Client: Which surface of the target does this binder cover? The target is the ATP-dependent Clp protease adaptor protein ClpS from Leptospira: MTEQNQPSIFEETKTHFDSVYSYFVILFNDSIHEFSYVEDCLMKLCFKTKKDAKKIAMEAHTNGKAVCFQGSMEECETVAENMTNANLTVILGL

The starting design is an 86-residue minibinder: QKFLTPEERKILDRLEKKAKKVAKRFEKRAAGITDPEERKRFEKFNRRFLRFFEKQVEKLAEENPEKLTKKAPIFADILEALAAAN

Here is the predicted structure of the unmutated complex.
């Protein structure tokens, strides 16, 4: 009920389905942590493969920020809080 | 619970001002959303975004204010991009 409680499930259009997955968690390059630690957090907390974790960590390093998770608002909030508790710098996005 | 230097306080004030600007733009966007359920979700996101942002800034300021100084331009750029996204 709680995780799958969508408003008006039977009355929703296809566009509402897409908006459920339109939220992001954005990882900042804070230059504090080793790449291996950041990669481990991306795998454990953002559910990334090792390959994708390396790409995201490098993008954050190179570009200053990288999207590290996409999902529902509740999923993104949980991921962002977990990343913050691991001392990584993240923000929520649309 | 640490005292902030005047420079660090100035940086926090600037970030808070930008976050309020983002919040105002989110409210404006919410007023233009015709689907009531989509508006409700967006308004909920706006509240959670601000709470999460404030908590993160407070944690940095309390634990290591010089990191807040170092990251303030990046935070400001992200906030501005979010405000401008529609």

Consultant: It covers the target strand from Val90 to Gly93, the helix from Met73 to Asn85, and a patch around Phe28. Binder helix 2 lies against the strand and helix, while helix 3 reaches the patch. All structures and binding outcomes here are computed predictions, not measurements.

Client: I'll compare each binder mutant with the incumbent, the best design so far. Is Leu79Phe going to bind the target worse?

Consultant: No, it is predicted to bind far better, and becomes the incumbent. Neither side chain at this helix 3 position steadily touches the target. Binder Lys71 gains a hydrogen bond to the target's Leu88 backbone and binder Lys44 leaves target Met73, but that hardly explains so large a gain.

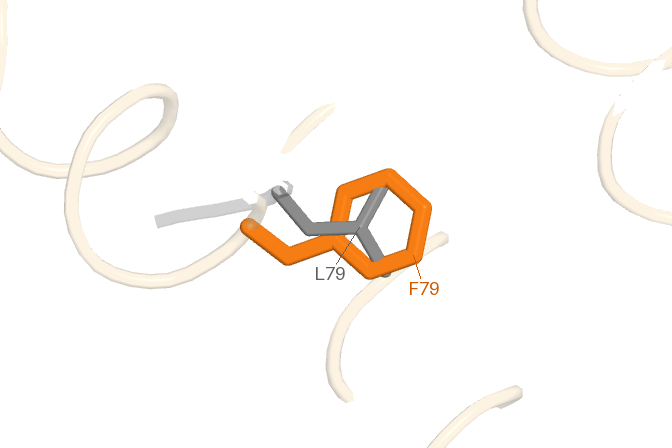
Leu79Phe, with the old binder laid onto the new pose, shows the old side chain gray and the new orange; target residues, blue in close-ups, are too distant to appear. Throughout, dashed lines are the polar contacts of just the one model drawn; the text follows the consensus of the predictions, so the two can differ.

Client: Is Ile74Gln + Leu82Tyr better, worse, or the same?

Consultant: About the same in prediction, so the incumbent stays. On helix 3, Tyr82 gains packing against target Ile26, Ile91 and Gly93 and a hydrogen bond to the Leu94 backbone. However, the pose shifts, position 74 leaves target Asp30, and binder Lys71 loses hydrogen bonds. Gains and losses may cancel.

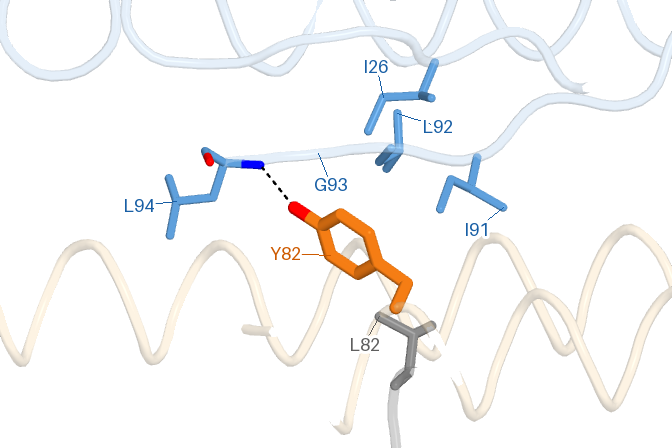
Leu82Tyr beside target Ile26 and Ile91 through Leu94.

Client: Would you expect Phe49Tyr + Lys67Leu to help engagement?

Consultant: No, I expect it to hinder engagement. Binder Phe49, on helix 2, rests against target Ile91 and Leu92, whereas tyrosine only grazes Leu92. Position 67 touches target Asn87 either way. A hydroxyl may suit that greasy strand poorly, though neither substitution is isolated.

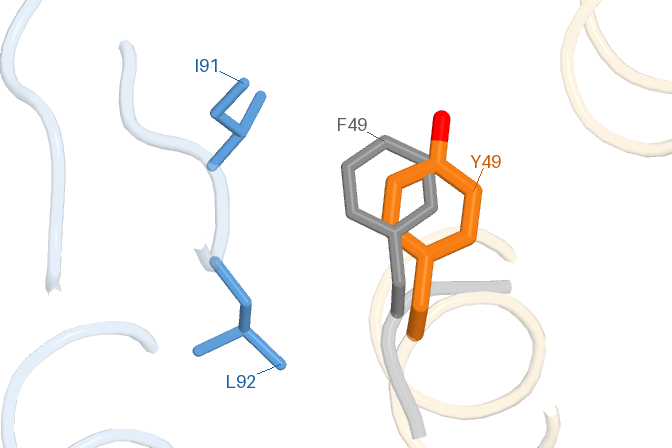
Phe49Tyr beside target Ile91 and Leu92.

Client: Is Arg48Gln + Phe49Tyr + Lys55Gln an improvement or a regression?

Consultant: A large predicted regression, with no reliable pose. Binder Arg48 forms a salt bridge with target Glu77 in the incumbent, while binder Lys55 only brushes target Glu81. Removing both charges while altering the ring at 49 may undermine helix 2.

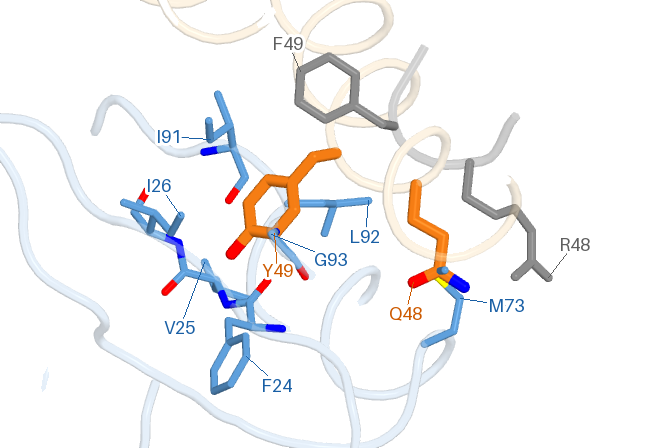
Phe49Tyr + Arg48Gln laid onto the earlier pose, near target Met73, Ile91 and Leu92.

Client: Is Phe45Leu + Arg48Lys + Lys67Thr predicted to improve on the incumbent?

Consultant: No, it is a big step backward, and cannot be placed confidently. Binder Phe45 normally nestles among target Tyr23, Met73, Leu92, Gly93 and Leu94. Leucine may underfill that site, although the other substitutions could contribute.

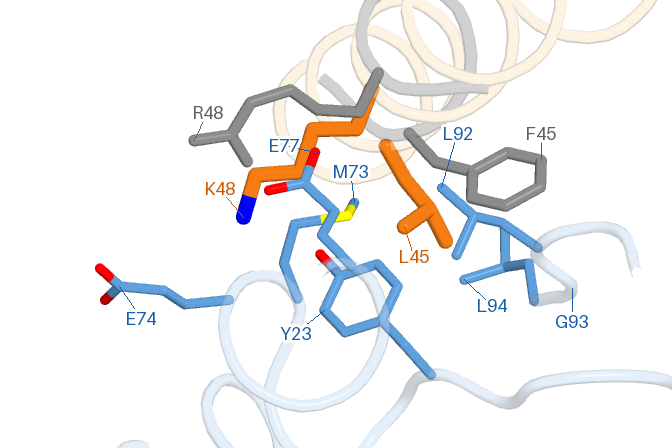
Phe45Leu + Arg48Lys laid onto the earlier pose, near target Tyr23, Met73, Glu77 and Leu92.

Client: How does Phe42Ile + Phe52Trp compare in affinity?

Consultant: Its predicted affinity falls short. Binder Ile42 sits closer against target Leu94, and position 52 trades target Glu81 and Val90 for Glu77, Ile91 and Leu92. Binder Phe49 and Gln56 both lose packing, suggesting that the bulky indole crowds its neighbours.

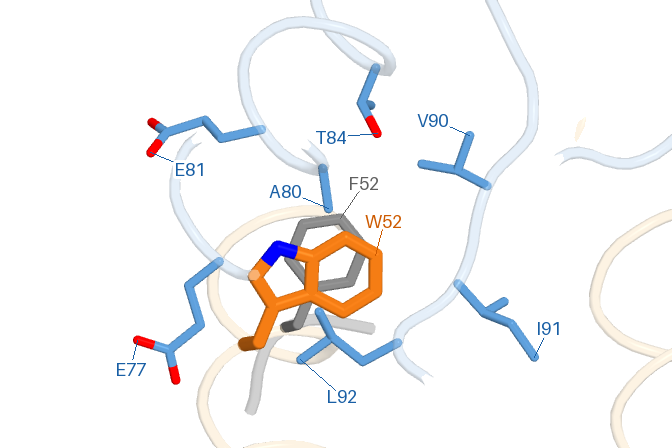
Phe52Trp among target Glu77, Ala80, Ile91 and Leu92.

Client: Is Phe45Arg + Ile74Lys + Ile78Tyr going to bind worse?

Consultant: Yes, far worse by prediction, with no trustworthy pose. Arginine brings charge to the largely nonpolar site of binder Phe45, a plausible cause. The helix 3 isoleucines also go, 74 from target Asp30 and 78 from target Phe28 and Ile91, so blame is uncertain.

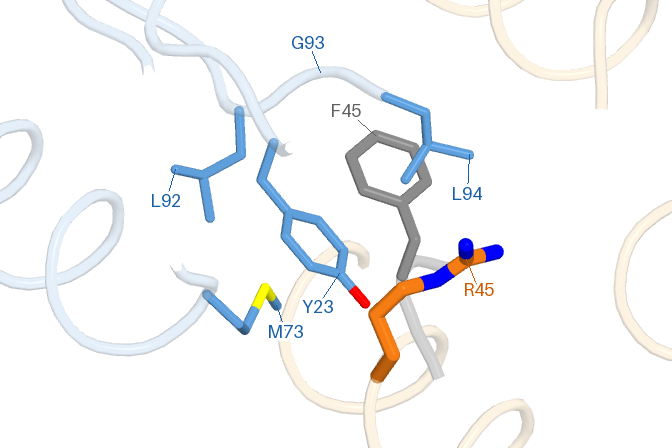
Phe45Arg with target Tyr23, Met73 and Leu92 through Leu94.

Client: Is Gln56Asn better, worse, or the same?

Consultant: Far worse, as modelled, and no dependable pose emerges. Binder Gln56, on helix 2, touches and hydrogen-bonds to target Thr84. Asparagine keeps the amide but is one carbon shorter, so reach probably matters.

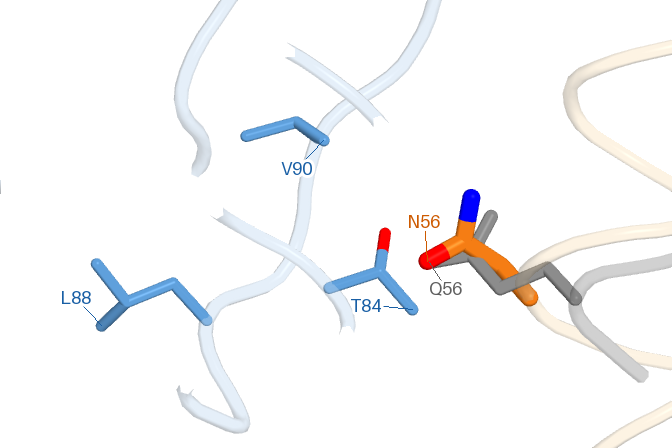
Gln56Asn laid onto the earlier pose, near target Thr84, Leu88 and Val90.

Client: Would you expect Arg48Leu to help?

Consultant: No, it is expected to hinder binding greatly. Leucine still touches target Met73 and Glu77 but cannot form the salt bridge. The pose shifts, and binder Phe49, Gln56 and Lys59 lose contacts. In this incumbent, the bridge may hold helix 2 in register.

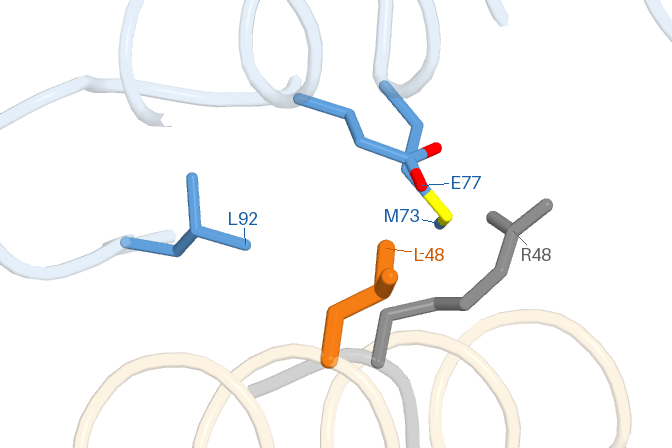
Arg48Leu beside target Met73, Glu77 and Leu92.

Client: Is Phe52Ile + Leu82Tyr an improvement or a regression?

Consultant: A predicted improvement, and both substitutions join the incumbent. Binder Ile52 keeps target Ala80 and Glu81 and exchanges Val90 for Leu92, while binder Tyr82 makes no steady contact. A compact, branched side chain may fit better between the target's helix and strand, but the credit belongs to the pair.

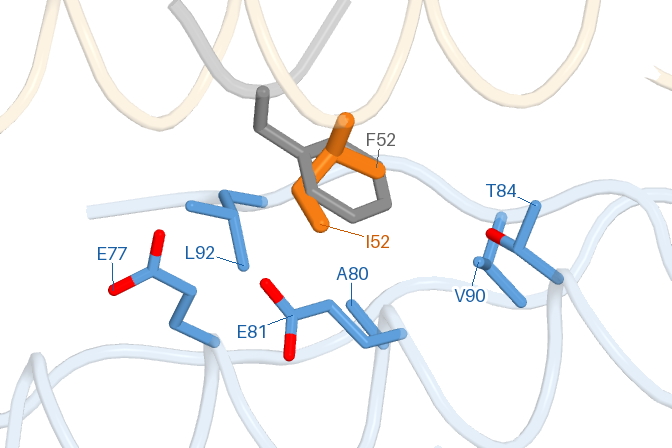
Phe52Ile among target Ala80, Glu81, Val90 and Leu92.

Client: Is Gln56Asn predicted to improve this new incumbent?

Consultant: No, it is a step backward. Asparagine keeps the contacts with target Thr84 but loses glutamine's hydrogen bond to the target's Val90 backbone. The shorter side chain seems unable to satisfy everything at once.

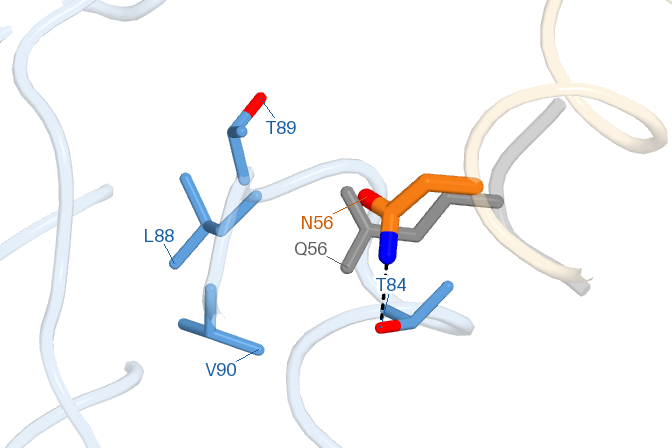
Gln56Asn beside target Thr84 and Leu88 through Val90.

Client: How does Gln56Asn + Asn64Tyr + Ile74Gln compare in affinity?

Consultant: It is computed to fall short. Here binder Asn56 hydrogen-bonds to both target Thr84 and Val90 but loses its Thr84 packing. Tyr64, in a binder loop, reaches target Ile32 and Asn87. Position 74 swaps packing against target Phe28 and Asp30 for a hydrogen bond to the Asn29 backbone. These additions apparently fail to compensate.

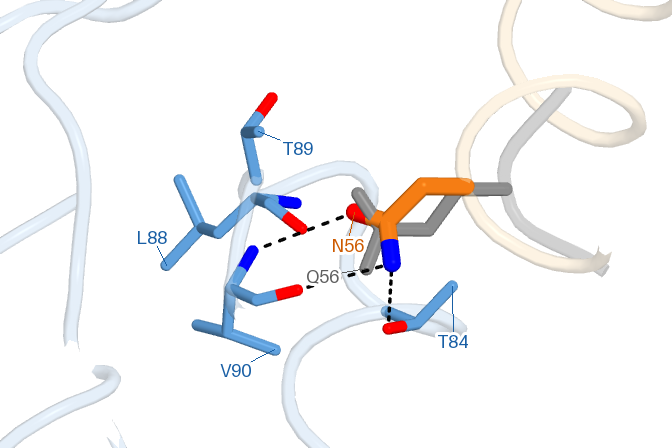
Gln56Asn near target Thr84, Thr89 and Val90.

Client: Is Gln56Asn + Lys59Met going to bind worse?

Consultant: Yes, the prediction is worse. Binder Met59 adds target Thr84 to its Asn85 contact, but binder Asn56 misses the target's Val90 backbone, and binder Lys71 loses target Asp30 and Thr89. Extra packing may not replace those polar links.

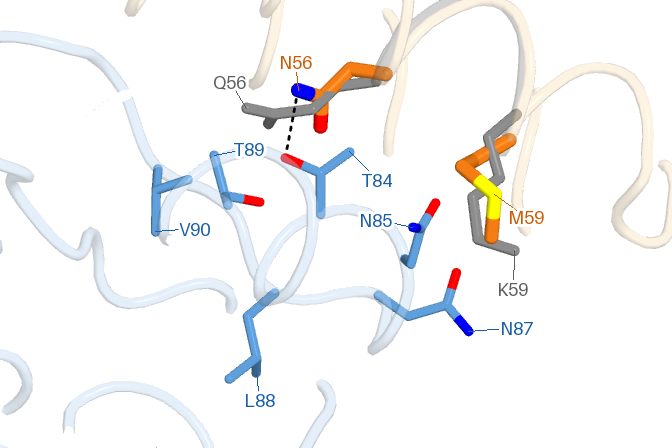
Gln56Asn + Lys59Met beside target Thr84, Asn85 and Val90.

Client: Is Phe45Gln better, worse, or the same?

Consultant: Far worse in prediction, without a credible pose. This substitution isolates the binder ring that sits among target Tyr23, Met73 and Leu92 through Leu94. A flexible, polar amide presumably cannot replace its broad nonpolar face.

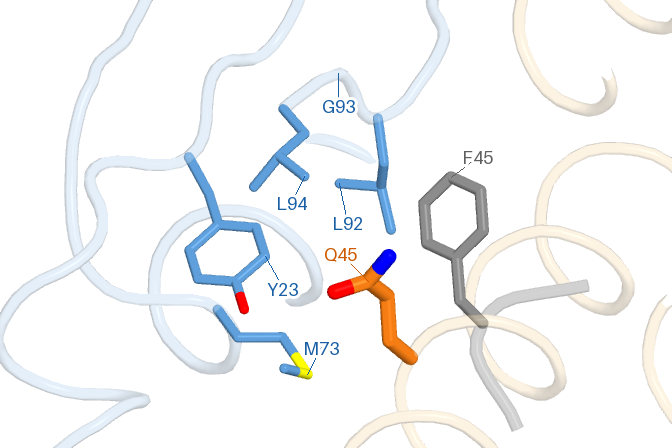
Phe45Gln with target Tyr23, Met73 and Leu92 through Leu94.

Client: Would you expect Arg48Leu + Ile74Gln + Ala85Pro to help?

Consultant: Yes, it is expected to help, and all three enter the incumbent. Binder Leu48 gives up the salt bridge but lies against target Met73 as well as Glu77. Binder Gln74 trades packing for a hydrogen bond to the target's Asn29 backbone, and binder Pro85 makes no steady contact. Arg48Leu alone is very harmful in the earlier incumbent, so its effect probably depends on the surrounding substitutions.

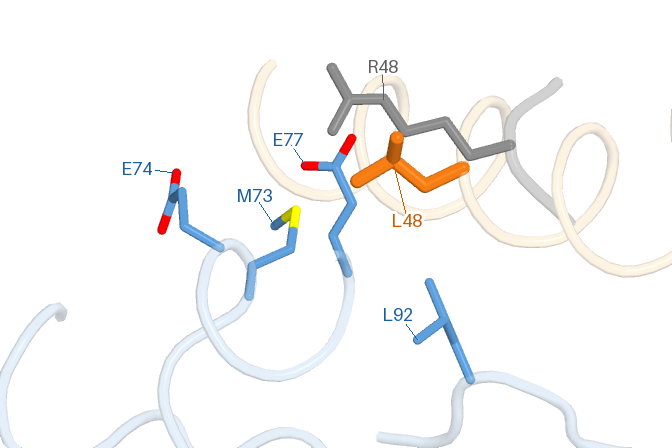
Arg48Leu beside target Met73, Glu74, Glu77 and Leu92.

Client: Is Glu38Arg + Lys44Arg + Phe75Met an improvement or a regression?

Consultant: A predicted regression. Binder Arg44 keeps target Met73 but lacks lysine's salt bridge to target Glu74. Position 38 stays out of contact, and position 75 loses a faint touch on target Thr89. Binder Lys55 and Gln56 also shed contacts, so several small losses may add up.

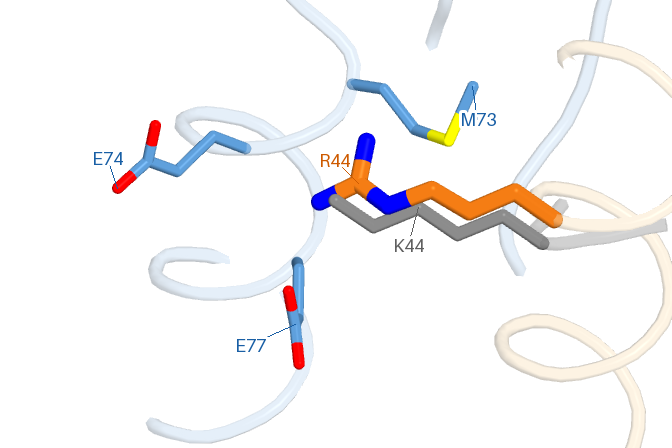
Lys44Arg beside target Met73, Glu74 and Glu77.

Client: Is Gln56Tyr predicted to be an improvement?

Consultant: No, a large step backward, with no convincing pose. Binder Gln56 fits against target Thr84, Thr89 and Val90, hydrogen-bonding to Thr84 and the Val90 backbone. Tyrosine is probably too bulky and cannot reproduce the amide's geometry.

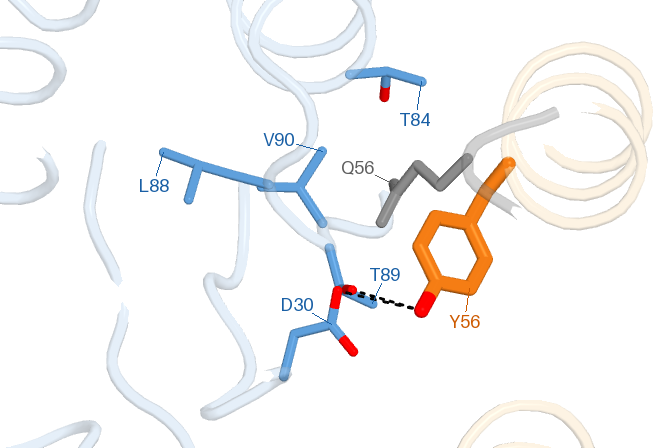
Gln56Tyr with target Asp30, Thr84, Thr89 and Val90.

Client: How does Lys59Met + Lys67Val + Ile78Ala compare in affinity?

Consultant: Its modelled affinity falls far short. Position 59 loses a hydrogen bond to target Asn87, although binder Val67 settles against target Ile32. Binder Ala78 still touches target Phe28, yet binder Lys70, Lys71 and Gln74 lose their existing hydrogen bonds. The smaller side chains may seat helix 3 differently.

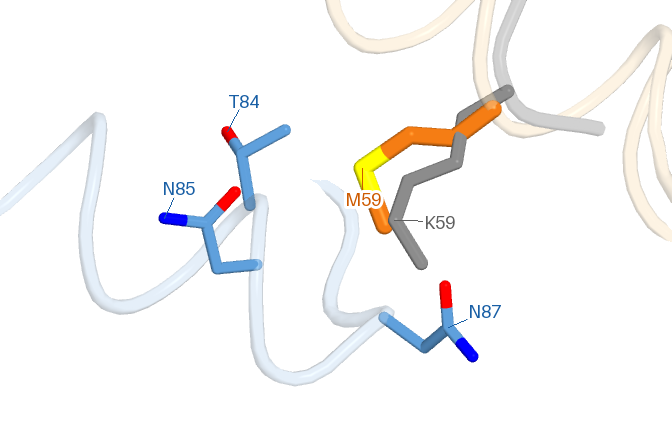
Lys59Met beside target Thr84, Asn85 and Asn87.

Client: Is Phe49Tyr + Arg51His + Tyr82His going to bind worse?

Consultant: Yes, it is predicted to be worse. Binder Tyr49 keeps the strand contacts this time, and binder His82 adds target Phe28 and Lys65. But binder Arg51's salt bridges to target Glu77 and Glu81 give way to a hydrogen bond with Glu81. Mostly neutral histidine may suit that acidic pair less well, though its effect isn't isolated.

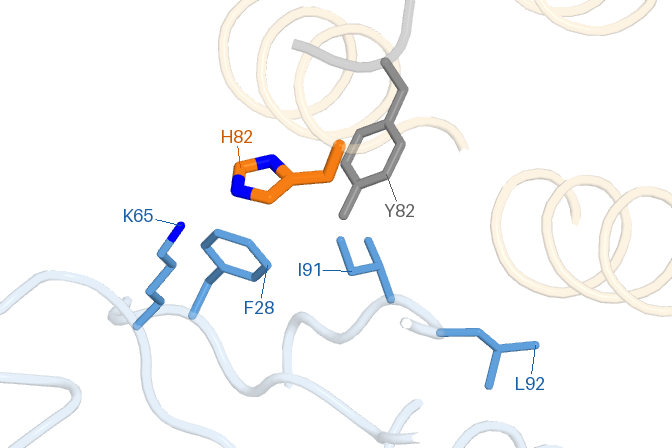
Tyr82His among target Phe28, Lys65, Ile91 and Leu92.

Client: Which design is best overall?

Consultant: The incumbent carrying Arg48Leu + Phe52Ile + Ile74Gln + Leu79Phe + Leu82Tyr + Ala85Pro. It is predicted to bind far better than the start, with a confidently modelled interface: QKFLTPEERKILDRLEKKAKKVAKRFEKRAAGITDPEERKRFEKFNRLFLRIFEKQVEKLAEENPEKLTKKAPQFADIFEAYAAPN

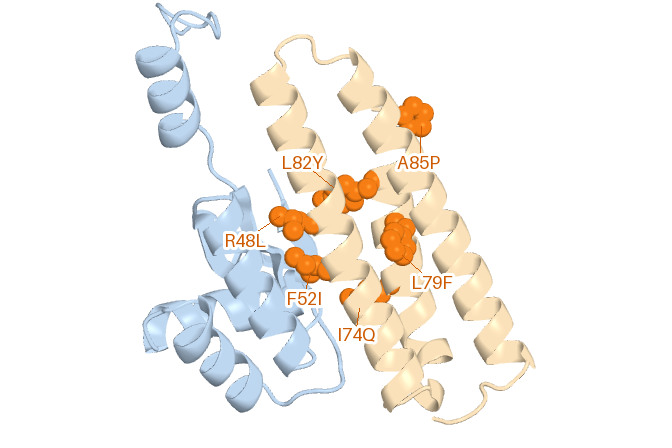
The whole final complex, with the target pale blue, the binder pale orange and side chains that differ from the start as orange spheres.

Client: What does this target want from a binder?

Consultant: The predictions favor a nonpolar core on binder helix 2 with polar anchors around it. The clearest preferences are Phe45, for the site by target Tyr23 and Met73, and Gln56, whose amide spans target Thr84 and the Val90 backbone. With less certainty, they favor binder Phe49 on the strand, a compact hydrophobe at 52, and binder Lys44 and Arg51 facing the target's glutamates. Position 48 takes arginine or leucine, depending on context.

On helix 3, they favor Phe79 despite its lack of steady contact and, more tentatively, Gln74 by the target's Asn29 backbone, Ile78 against target Phe28 and Tyr82 against target Ile91. They argue against polar residues at 45 and a shorter or bulkier side chain at 56. Combined mutants also counsel caution with tyrosine at 49, tryptophan at 52 and alanine at 78.